# Recognizing a tryptophan and its polar surroundings on an S30EA domain protein

A tryptophan on the target lies against two helices of a 94-residue minibinder, in a site that also offers proline rings, small polar side chains and arginines. The target is a sigma 54 modulation/S30EA ribosomal C-terminal domain-containing protein from Mycobacteriales. All structures and binding effects described here are computed, not measured.

Target sequence: MATAPLARPNPPAVDHTGRAVFIRRKPVVLRRATPLQAVAVMDAMDYDAHLFTDAETGEDAMVYRAGPSGLRLSRQRQVYPPGWAWSPRASGPPAPLTVNSRATPALTESSAVFRAREHAFHLLFYTEVATGRGNLLYPRYDGNLGIIAAAQRV

Starting binder: MSEEIKKVKKELLEVVEEFIKVLFEAGAGDQEDKENYEDTLKYLKKNDDFPILVQFVQFLKAQYSSTKVYKKVKPYINRMLELSEILKKLEKEQ

Modelled complex:
């Protein structure tokens, strides 16, 4: 399952003692979906974020809750021209889906961890340089870090 | 492109830019919003992509019409919608 814990909205506290934080890596075969299908899963399951392979572009992507509408999409590559979409709701008007225009950072695991420890972070979606695939780094409830690592495209 | 369309587009982009400024002064957006809106404005200033401009106006209205900042930004939303309708009409006549 390519999901993040429901820890919202505050970023995790950074360990002020410099104590070592170890990483639990979970390889996952991502499901192929459209962004709106991924939002529907996120809504139904009350996930904070959902990692998937975008059926429209073939790249890995993440939908997550952020911003005033509460819906945001990141893809691996730059989105040009900039864009957005409208996610249907069970009741009420459709919610706007903000599509991030900038490419995700290309990082090694160690660089991603370093970046996460330097900043107050909530979630970090990055392209793993060794695989070219999307990874999601997130804080675990035990104070360590988790990585959902895309294993292969479907 | 007619001189009237250029004039309306310029005014619309100026109102959108001021709307965004007021939004962030009020603390309404995060860093990703700021980056996305800046990239969109940069694109629209450089390109005559009127469907994207109109869609951006509609998106901004939808994002902020049910928020705490709405009262502060309502005049800008109203003006953006008005100019967007003028632009659509002029575009059809071209």
């Amino acid at each position: 399952m390519a999901t993040a814990p429901l820890a919202r909205p505050n970023p995790p506290a950074v360990d002020h003692t410099g104590r070592a934080v170890f990483i639990r890596r979970k390889p996952v075969v991502l499901r192929r979906a459209t962004p709106l299908q991924a939002v529907a899963v996120m809504d139904a399951m009350d996930y904070d974020a959902h990692l998937f392979t975008d059926a429209e572009t073939g790249e890995d992507a993440m939908v997550y809750r952020a911003g005033p509408s509460g819906l945001r999409l990141s893809r691996q590559r730059q989105v040009y021209p900039p864009g957005w979409a409208w996610s249907p709701r069970a009741s009420g008007p459709p919610a706007p889906l903000t599509v991030n225009s900038r490419a995700t950072p290309a990082l090694t695991e160690s660089s991603a961890v370093f970046r996460a420890r330097e900043h107050a972070f909530h979630l970090l979606f990055y392209t793993e340089v060794a695989t070219g695939r999307g990874n999601l780094l997130y804080p675990r409830y035990d104070g360590n870090l988790g990585i959902i690592a895309a294993a292969q495209r479907v | 492109m007619s001189e009237e369309i250029k004039k309306v587009k310029k005014e619309l982009l100026e109102v959108v830019e001021e709307f965004i400024k007021v939004l962030f002064e009020a603390g309404a957006g995060d860093q990703e919003d700021k980056e996305n809106y800046e990239d969109t404005l940069k694109y629209l200033k450089k390109n005559d992509d009127f469907p994207i401009l109109v869609q951006f106006v509609q998106f901004l209205k939808a994002q902020y019409s049910s928020t705490k900042v709405y009262k502060k930004v309502k005049p800008y939303i109203n003006r953006m919608l008005e100019l967007s309708e003028i632009l659509k009409k002029l575009e059809k006549e071209q």

The tryptophan, target W84, meets T40 on binder helix 2 and Q55, F56 and F59 on helix 3. Nearby, binder acids pair with target R72 and R102. Each trial edits the parent sequence, meaning the best binder so far, and edits carry forward only where stated.

## The arginine flanks

Consider D33->W/N47->H. Relative to the parent sequence, predicted affinity is sharply lowered. Binder D33, on helix 2, forms a salt bridge with target R72, while loop residue N47 only grazes target Y80. The variant cannot be placed reliably on the target, so its contacts are unknown. Trading a carboxylate for a bulky indole beside an arginine is a plausible cause, though the edits are not separated.

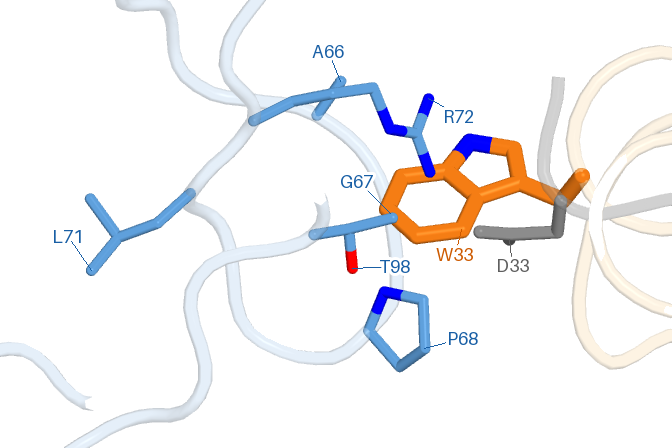
D33->W overlaid on the parent's pose, with the old side chain gray, the new one orange and target residues, including P68, R72 and T98, blue. Here and below, any dashes link polar atoms that lie close in one sampled model; the text follows the consensus of the predictions, so the two can differ.

In simulations of the complex, the E38->N/T67->E variant is predicted to bind less favorably than the parent sequence. Binder E38 on helix 2 brushes target R102, and loop residue T67 brushes target P68. Neither replacement keeps a lasting contact. Removing an acid near R102 may weaken longer-range attraction, but such marginal contacts explain little.

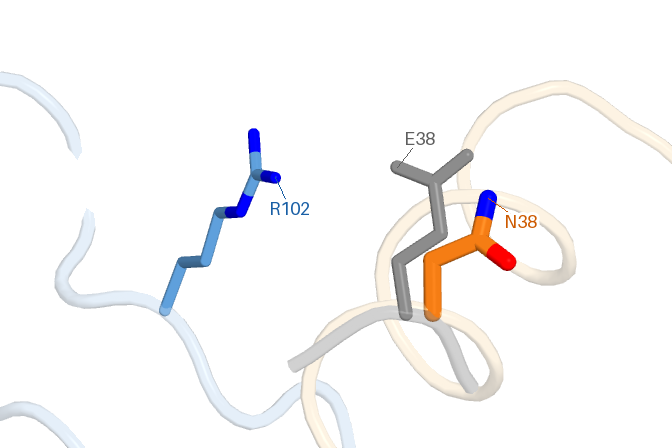
E38->N, shown with target R102.

## The proline and aromatic surface

The predicted binding verdict on Y43->R/F59->I is much worse. In the parent sequence, Y43 rests on target Y80, P81 and P82, and F59 covers target W84 and P96. The variant has no dependable bound model. Aromatic faces suit proline rings, and both edits remove one, but the loss cannot be assigned to either.

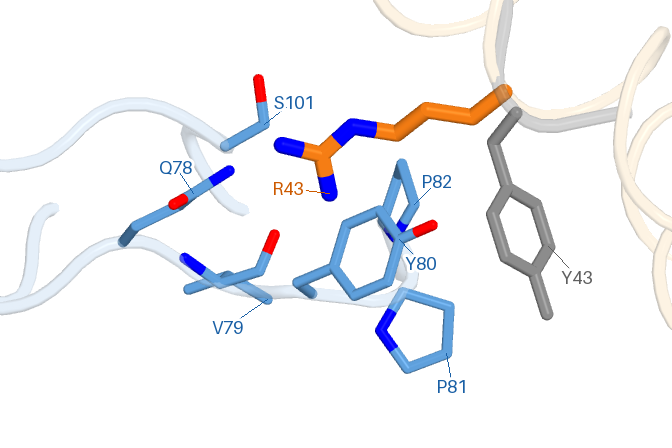
Y43->R overlaid on the parent's pose, with target Y80, P81 and P82.

## The polar loops

Relative to the parent sequence, E35->K/E38->F/Q63->N makes the modelled interaction far weaker. Binder E35 pairs with target R102, with E38 close by. On helix 3, Q63 hydrogen-bonds to target S69 and T98 and leans on P96. No trustworthy pose emerges after the edits. Lysine may repel R102, phenylalanine removes another acid, and the shorter asparagine may miss glutamine's partners.

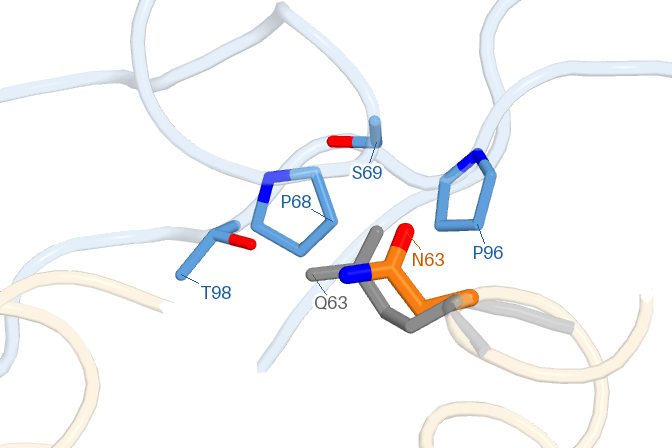
Q63->N overlaid on the parent's pose, with target P68, S69, P96 and T98.

Consider N36->D/Q63->E. Computed affinity falls far below that of the parent sequence. Binder N36, on helix 2, hydrogen-bonds to target N100 and S101, including the S101 backbone. Both edits turn an amide, which can donate and accept hydrogen bonds, into a charged acceptor. Either could disturb its polar partners, and the variant's placement is too uncertain to show which.

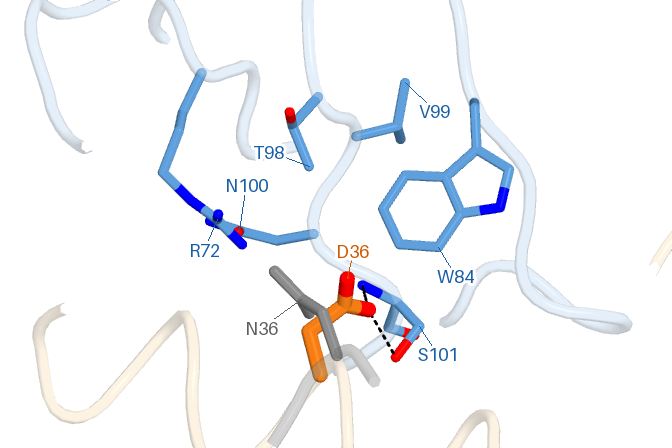
N36->D, shown with target residues including W84, N100 and S101.

In simulations, the D30->Q/N36->W variant is predicted to bind far less favorably than the parent sequence. Binder D30, in the loop before helix 2, forms a salt bridge with target R72 that neutral glutamine cannot reproduce. Tryptophan is probably too large for the niche N36 occupies beside target N100 and S101. Without a reliable pose, both explanations remain inferences.

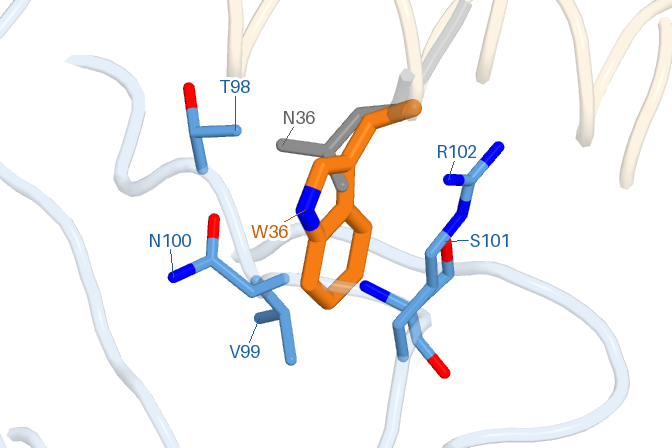
N36->W overlaid on the parent's pose, with target T98 through R102.

## Helix 3 beside the tryptophan

For F59->N/S66->G, the predicted binding verdict is improved, and this variant becomes the parent sequence. Binder N59 gives up the phenyl ring's contacts with target W84 and P96 and merely skims A85. Loop position 66 has no persistent contact before or after, while binder A62 newly settles against target P96. Glycine's flexibility or the smaller side chain at 59 might let the helix shift, but the contacts do not clearly explain the gain.

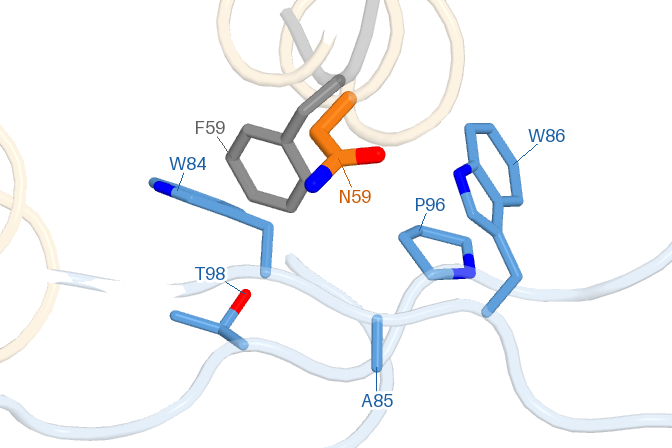
F59->N, shown with target W84, A85, W86, P96 and T98.

## The polar face of helix 2

Relative to the parent sequence, N36->T makes the predicted interaction much weaker. Threonine touches target S101 and keeps the hydrogen bond to its backbone, but loses the bond to N100. Elsewhere, binder D39 gains contact with target S101, and binder A62 leaves target P96. This single edit suggests that asparagine's reach matters, since a short, branched side chain fails to span these neighboring loop residues.

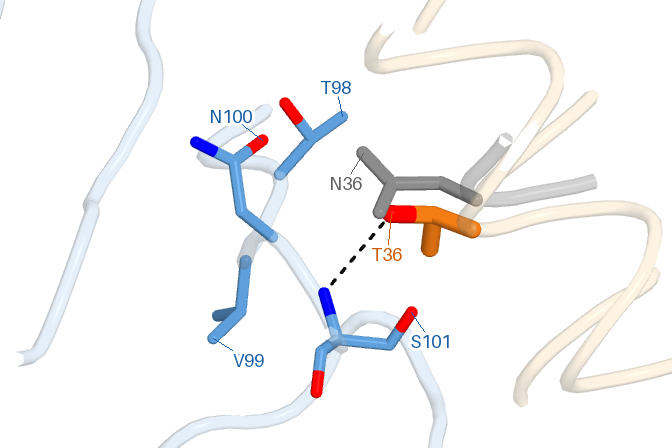
N36->T, shown with target T98, V99, N100 and S101.

Consider D33->K/Y37->I. Expected affinity is greatly lowered from that of the parent sequence. Binder Y37 has no stable target contact to lose, whereas D33 pairs with target R72. No convincing complex is found for the variant. Repulsion between lysine and arginine is the likelier cause, although D33 again changes in company.

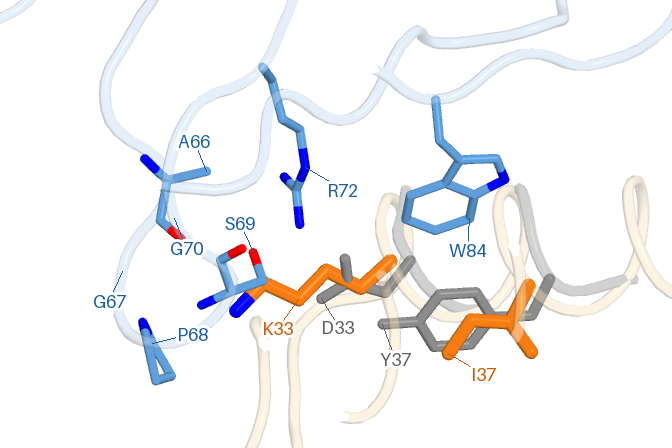
D33->K/Y37->I overlaid on the parent's pose, with target residues including P68, R72 and W84.

## Around target R72 and the neighboring loops

In simulations, the Q63->E variant is predicted to bind more favorably than the parent sequence, and the edit is carried forward. Binder Q63 at this stage touches target P96 and hydrogen-bonds to T98, whereas glutamate lies against target P68. The added charge may suit the neighborhood of target R72, though no salt bridge appears. In hindsight, N36->D looks the likelier culprit in N36->D/Q63->E, allowing for the different parent.

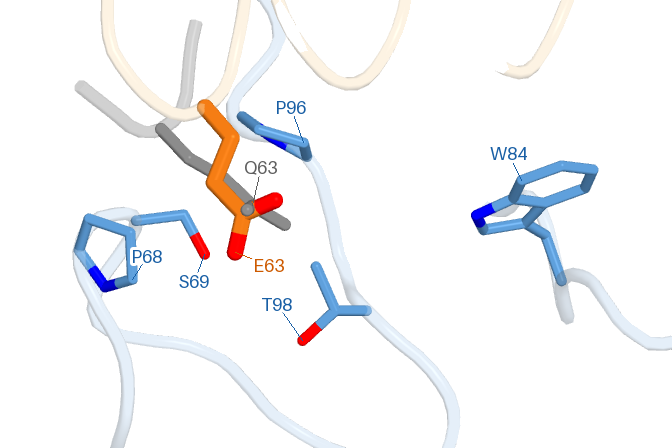
Q63->E, shown with target P68, S69, W84, P96 and T98.

The computed binding verdict on D30->N/I52->M is much worse. Binder N30 loses the salt bridge to target R72 and only grazes A66. On helix 3, M52 reaches target P81 and W84, where isoleucine scarcely met P82. Binder E32 also disengages from R72, while E63 picks up that arginine and target S69, and binder T67 meets target P68. Disruption of the original acid cluster seems to outweigh these gains, though neither edit is isolated.

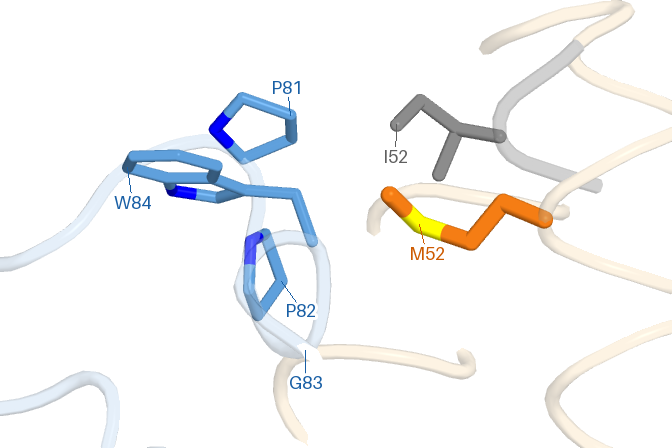
I52->M, shown with target P81, P82, G83 and W84.

Relative to the parent sequence, E32->Q makes the modelled interaction far weaker. Binder E32, on helix 2, hydrogen-bonds to target Y64 and lies along R72 in a salt bridge. Glutamine turns to target N100 instead. Binder D30 loses its own bridge to R72, even as E63 gains contacts with target R72 and S69. Because glutamine is nearly the same size as glutamate, the charge probably holds this cluster in place.

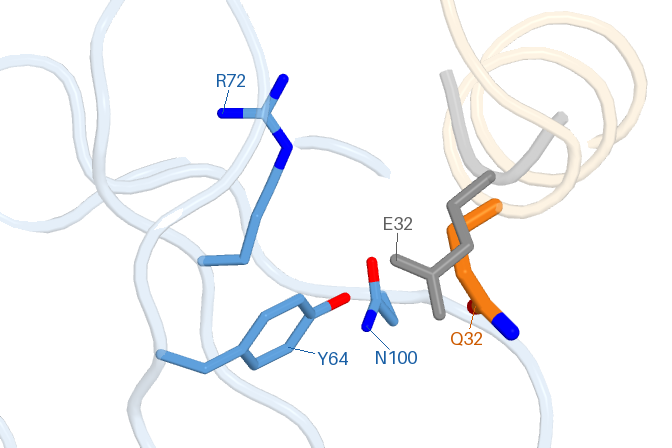
E32->Q, shown with target Y64, R72 and N100.

Consider N36->D/E63->V. Predicted affinity drops steeply from that of the parent sequence. The edits remove the amide that bonds to target N100 and S101 and the acid that rests on target P68, leaving no credible pose. The result fits the earlier sensitivity of binder position 36, but valine may contribute.

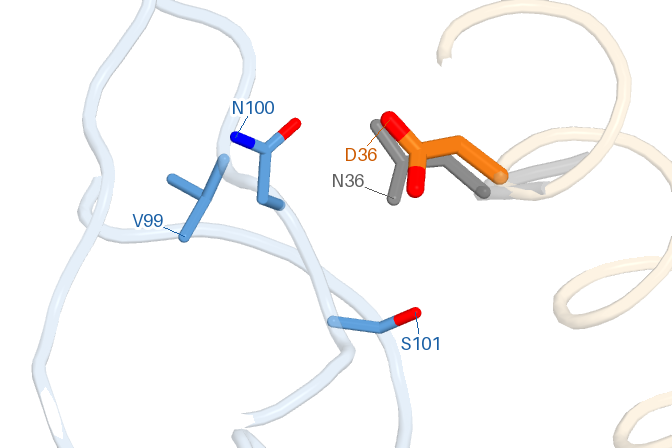
N36->D overlaid on the parent's pose, with target V99, N100 and S101.

In simulations, the E32->R variant is predicted to bind far less favorably than the parent sequence. A long cation replaces the carboxylate that engages target Y64 and R72, and the bound arrangement becomes uncertain. Since neutralizing and reversing the charge are each costly alone, this binder position appears to need an acid.

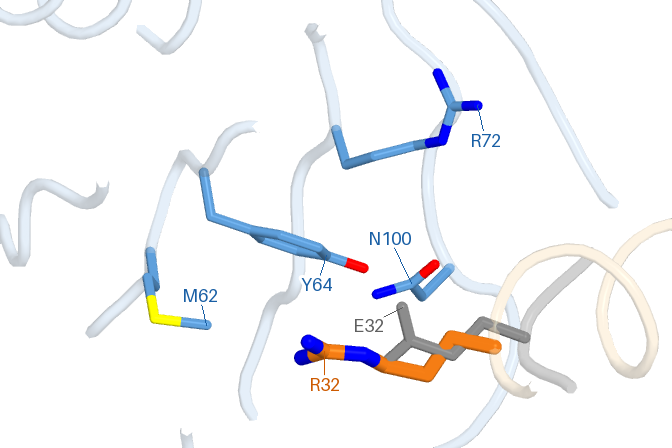
E32->R overlaid on the parent's pose, with target M62, Y64, R72 and N100.

## The surface around target W84 and W86

For Q55->D/N59->H, the predicted binding verdict is improved, and both edits join the parent sequence. Binder N59, which in this parent touches target W84, gives way to a ring that spans W84, P96 and T98 and hydrogen-bonds to the L97 backbone. Position 55 stays peripheral: glutamine skims target W84 and W86, aspartate only W84. Binder N36 and Y37 also close on W84, and D39 on target S101. Histidine's flat, polar ring plausibly helps, but its share is not isolated.

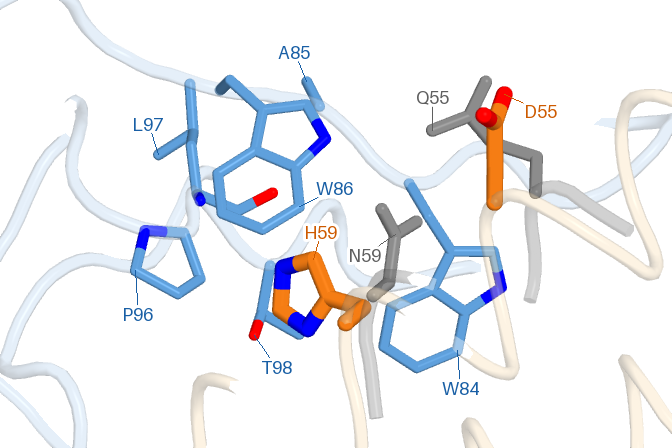
Q55->D/N59->H, shown with target residues including W84, W86, P96, L97 and T98.

Relative to the parent sequence, Y43->W/I52->R/H59->F makes the computed interaction stronger, and the edits are kept. Binder W43 offers a broader ring to tyrosine's partners, target Y80, P81 and P82. Where I52 touched target P81, R52 also lies against W84 and hydrogen-bonds to the P82 backbone. F59 gives up histidine's bond to target L97 but adds W86 to its contacts with W84, P96 and T98.

Binder D55 now rests on target W84 and hydrogen-bonds to both W84 and W86, while binder N36 and Y37 withdraw from W84 and T40 loses a hydrogen bond to it. Fuller coverage of the target tryptophans may explain the gain, which belongs to the edits jointly.

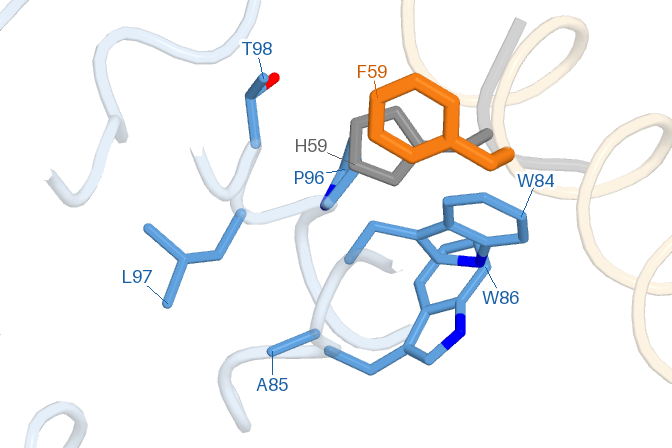
H59->F, shown with target residues including W84, W86, P96 and T98.

## The whole interface

This last variant is the best design overall, with predicted binding far better than the start and a confidently modelled interface. It carries Y43->W/I52->R/Q55->D/Q63->E/S66->G, with position 59 back at phenylalanine.

Final binder: MSEEIKKVKKELLEVVEEFIKVLFEAGAGDQEDKENYEDTLKWLKKNDDFPRLVDFVQFLKAEYSGTKVYKKVKPYINRMLELSEILKKLEKEQ

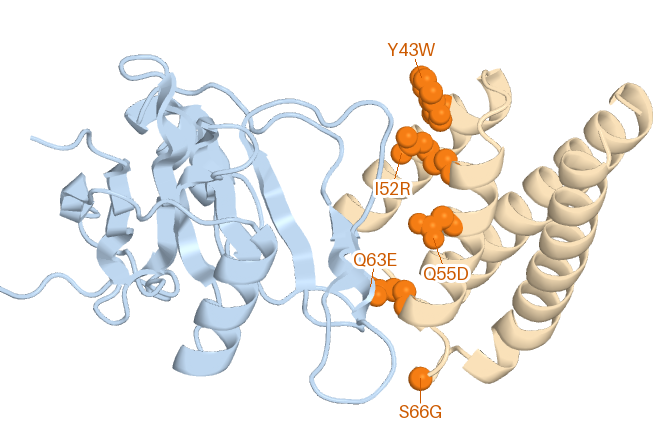
The final complex, with the target pale blue, the binder pale orange and side chains that differ from the start as orange spheres.

The predictions favor acids facing the target's arginines: binder D30, E32 and D33 around R72, and binder E35, E38 and D39 around R102. They also favor asparagine at binder position 36, linking target N100 and S101. Single edits give the clearest support to E32 and N36, and to glutamate over glutamine at 63, beside target P68 and S69.

Over the target's prolines and tryptophans, the favored binder has aromatic rings at 43 and 59, an arginine at 52 that reaches the target backbone, and an aspartate at 55 that hydrogen-bonds to the tryptophans. These preferences come from combined edits, and position 59 also accommodates asparagine and histidine. The predictions argue against neutralizing or reversing the acids around target R72 and, less directly, R102, and against placing a branched, charged or bulky side chain at binder position 36.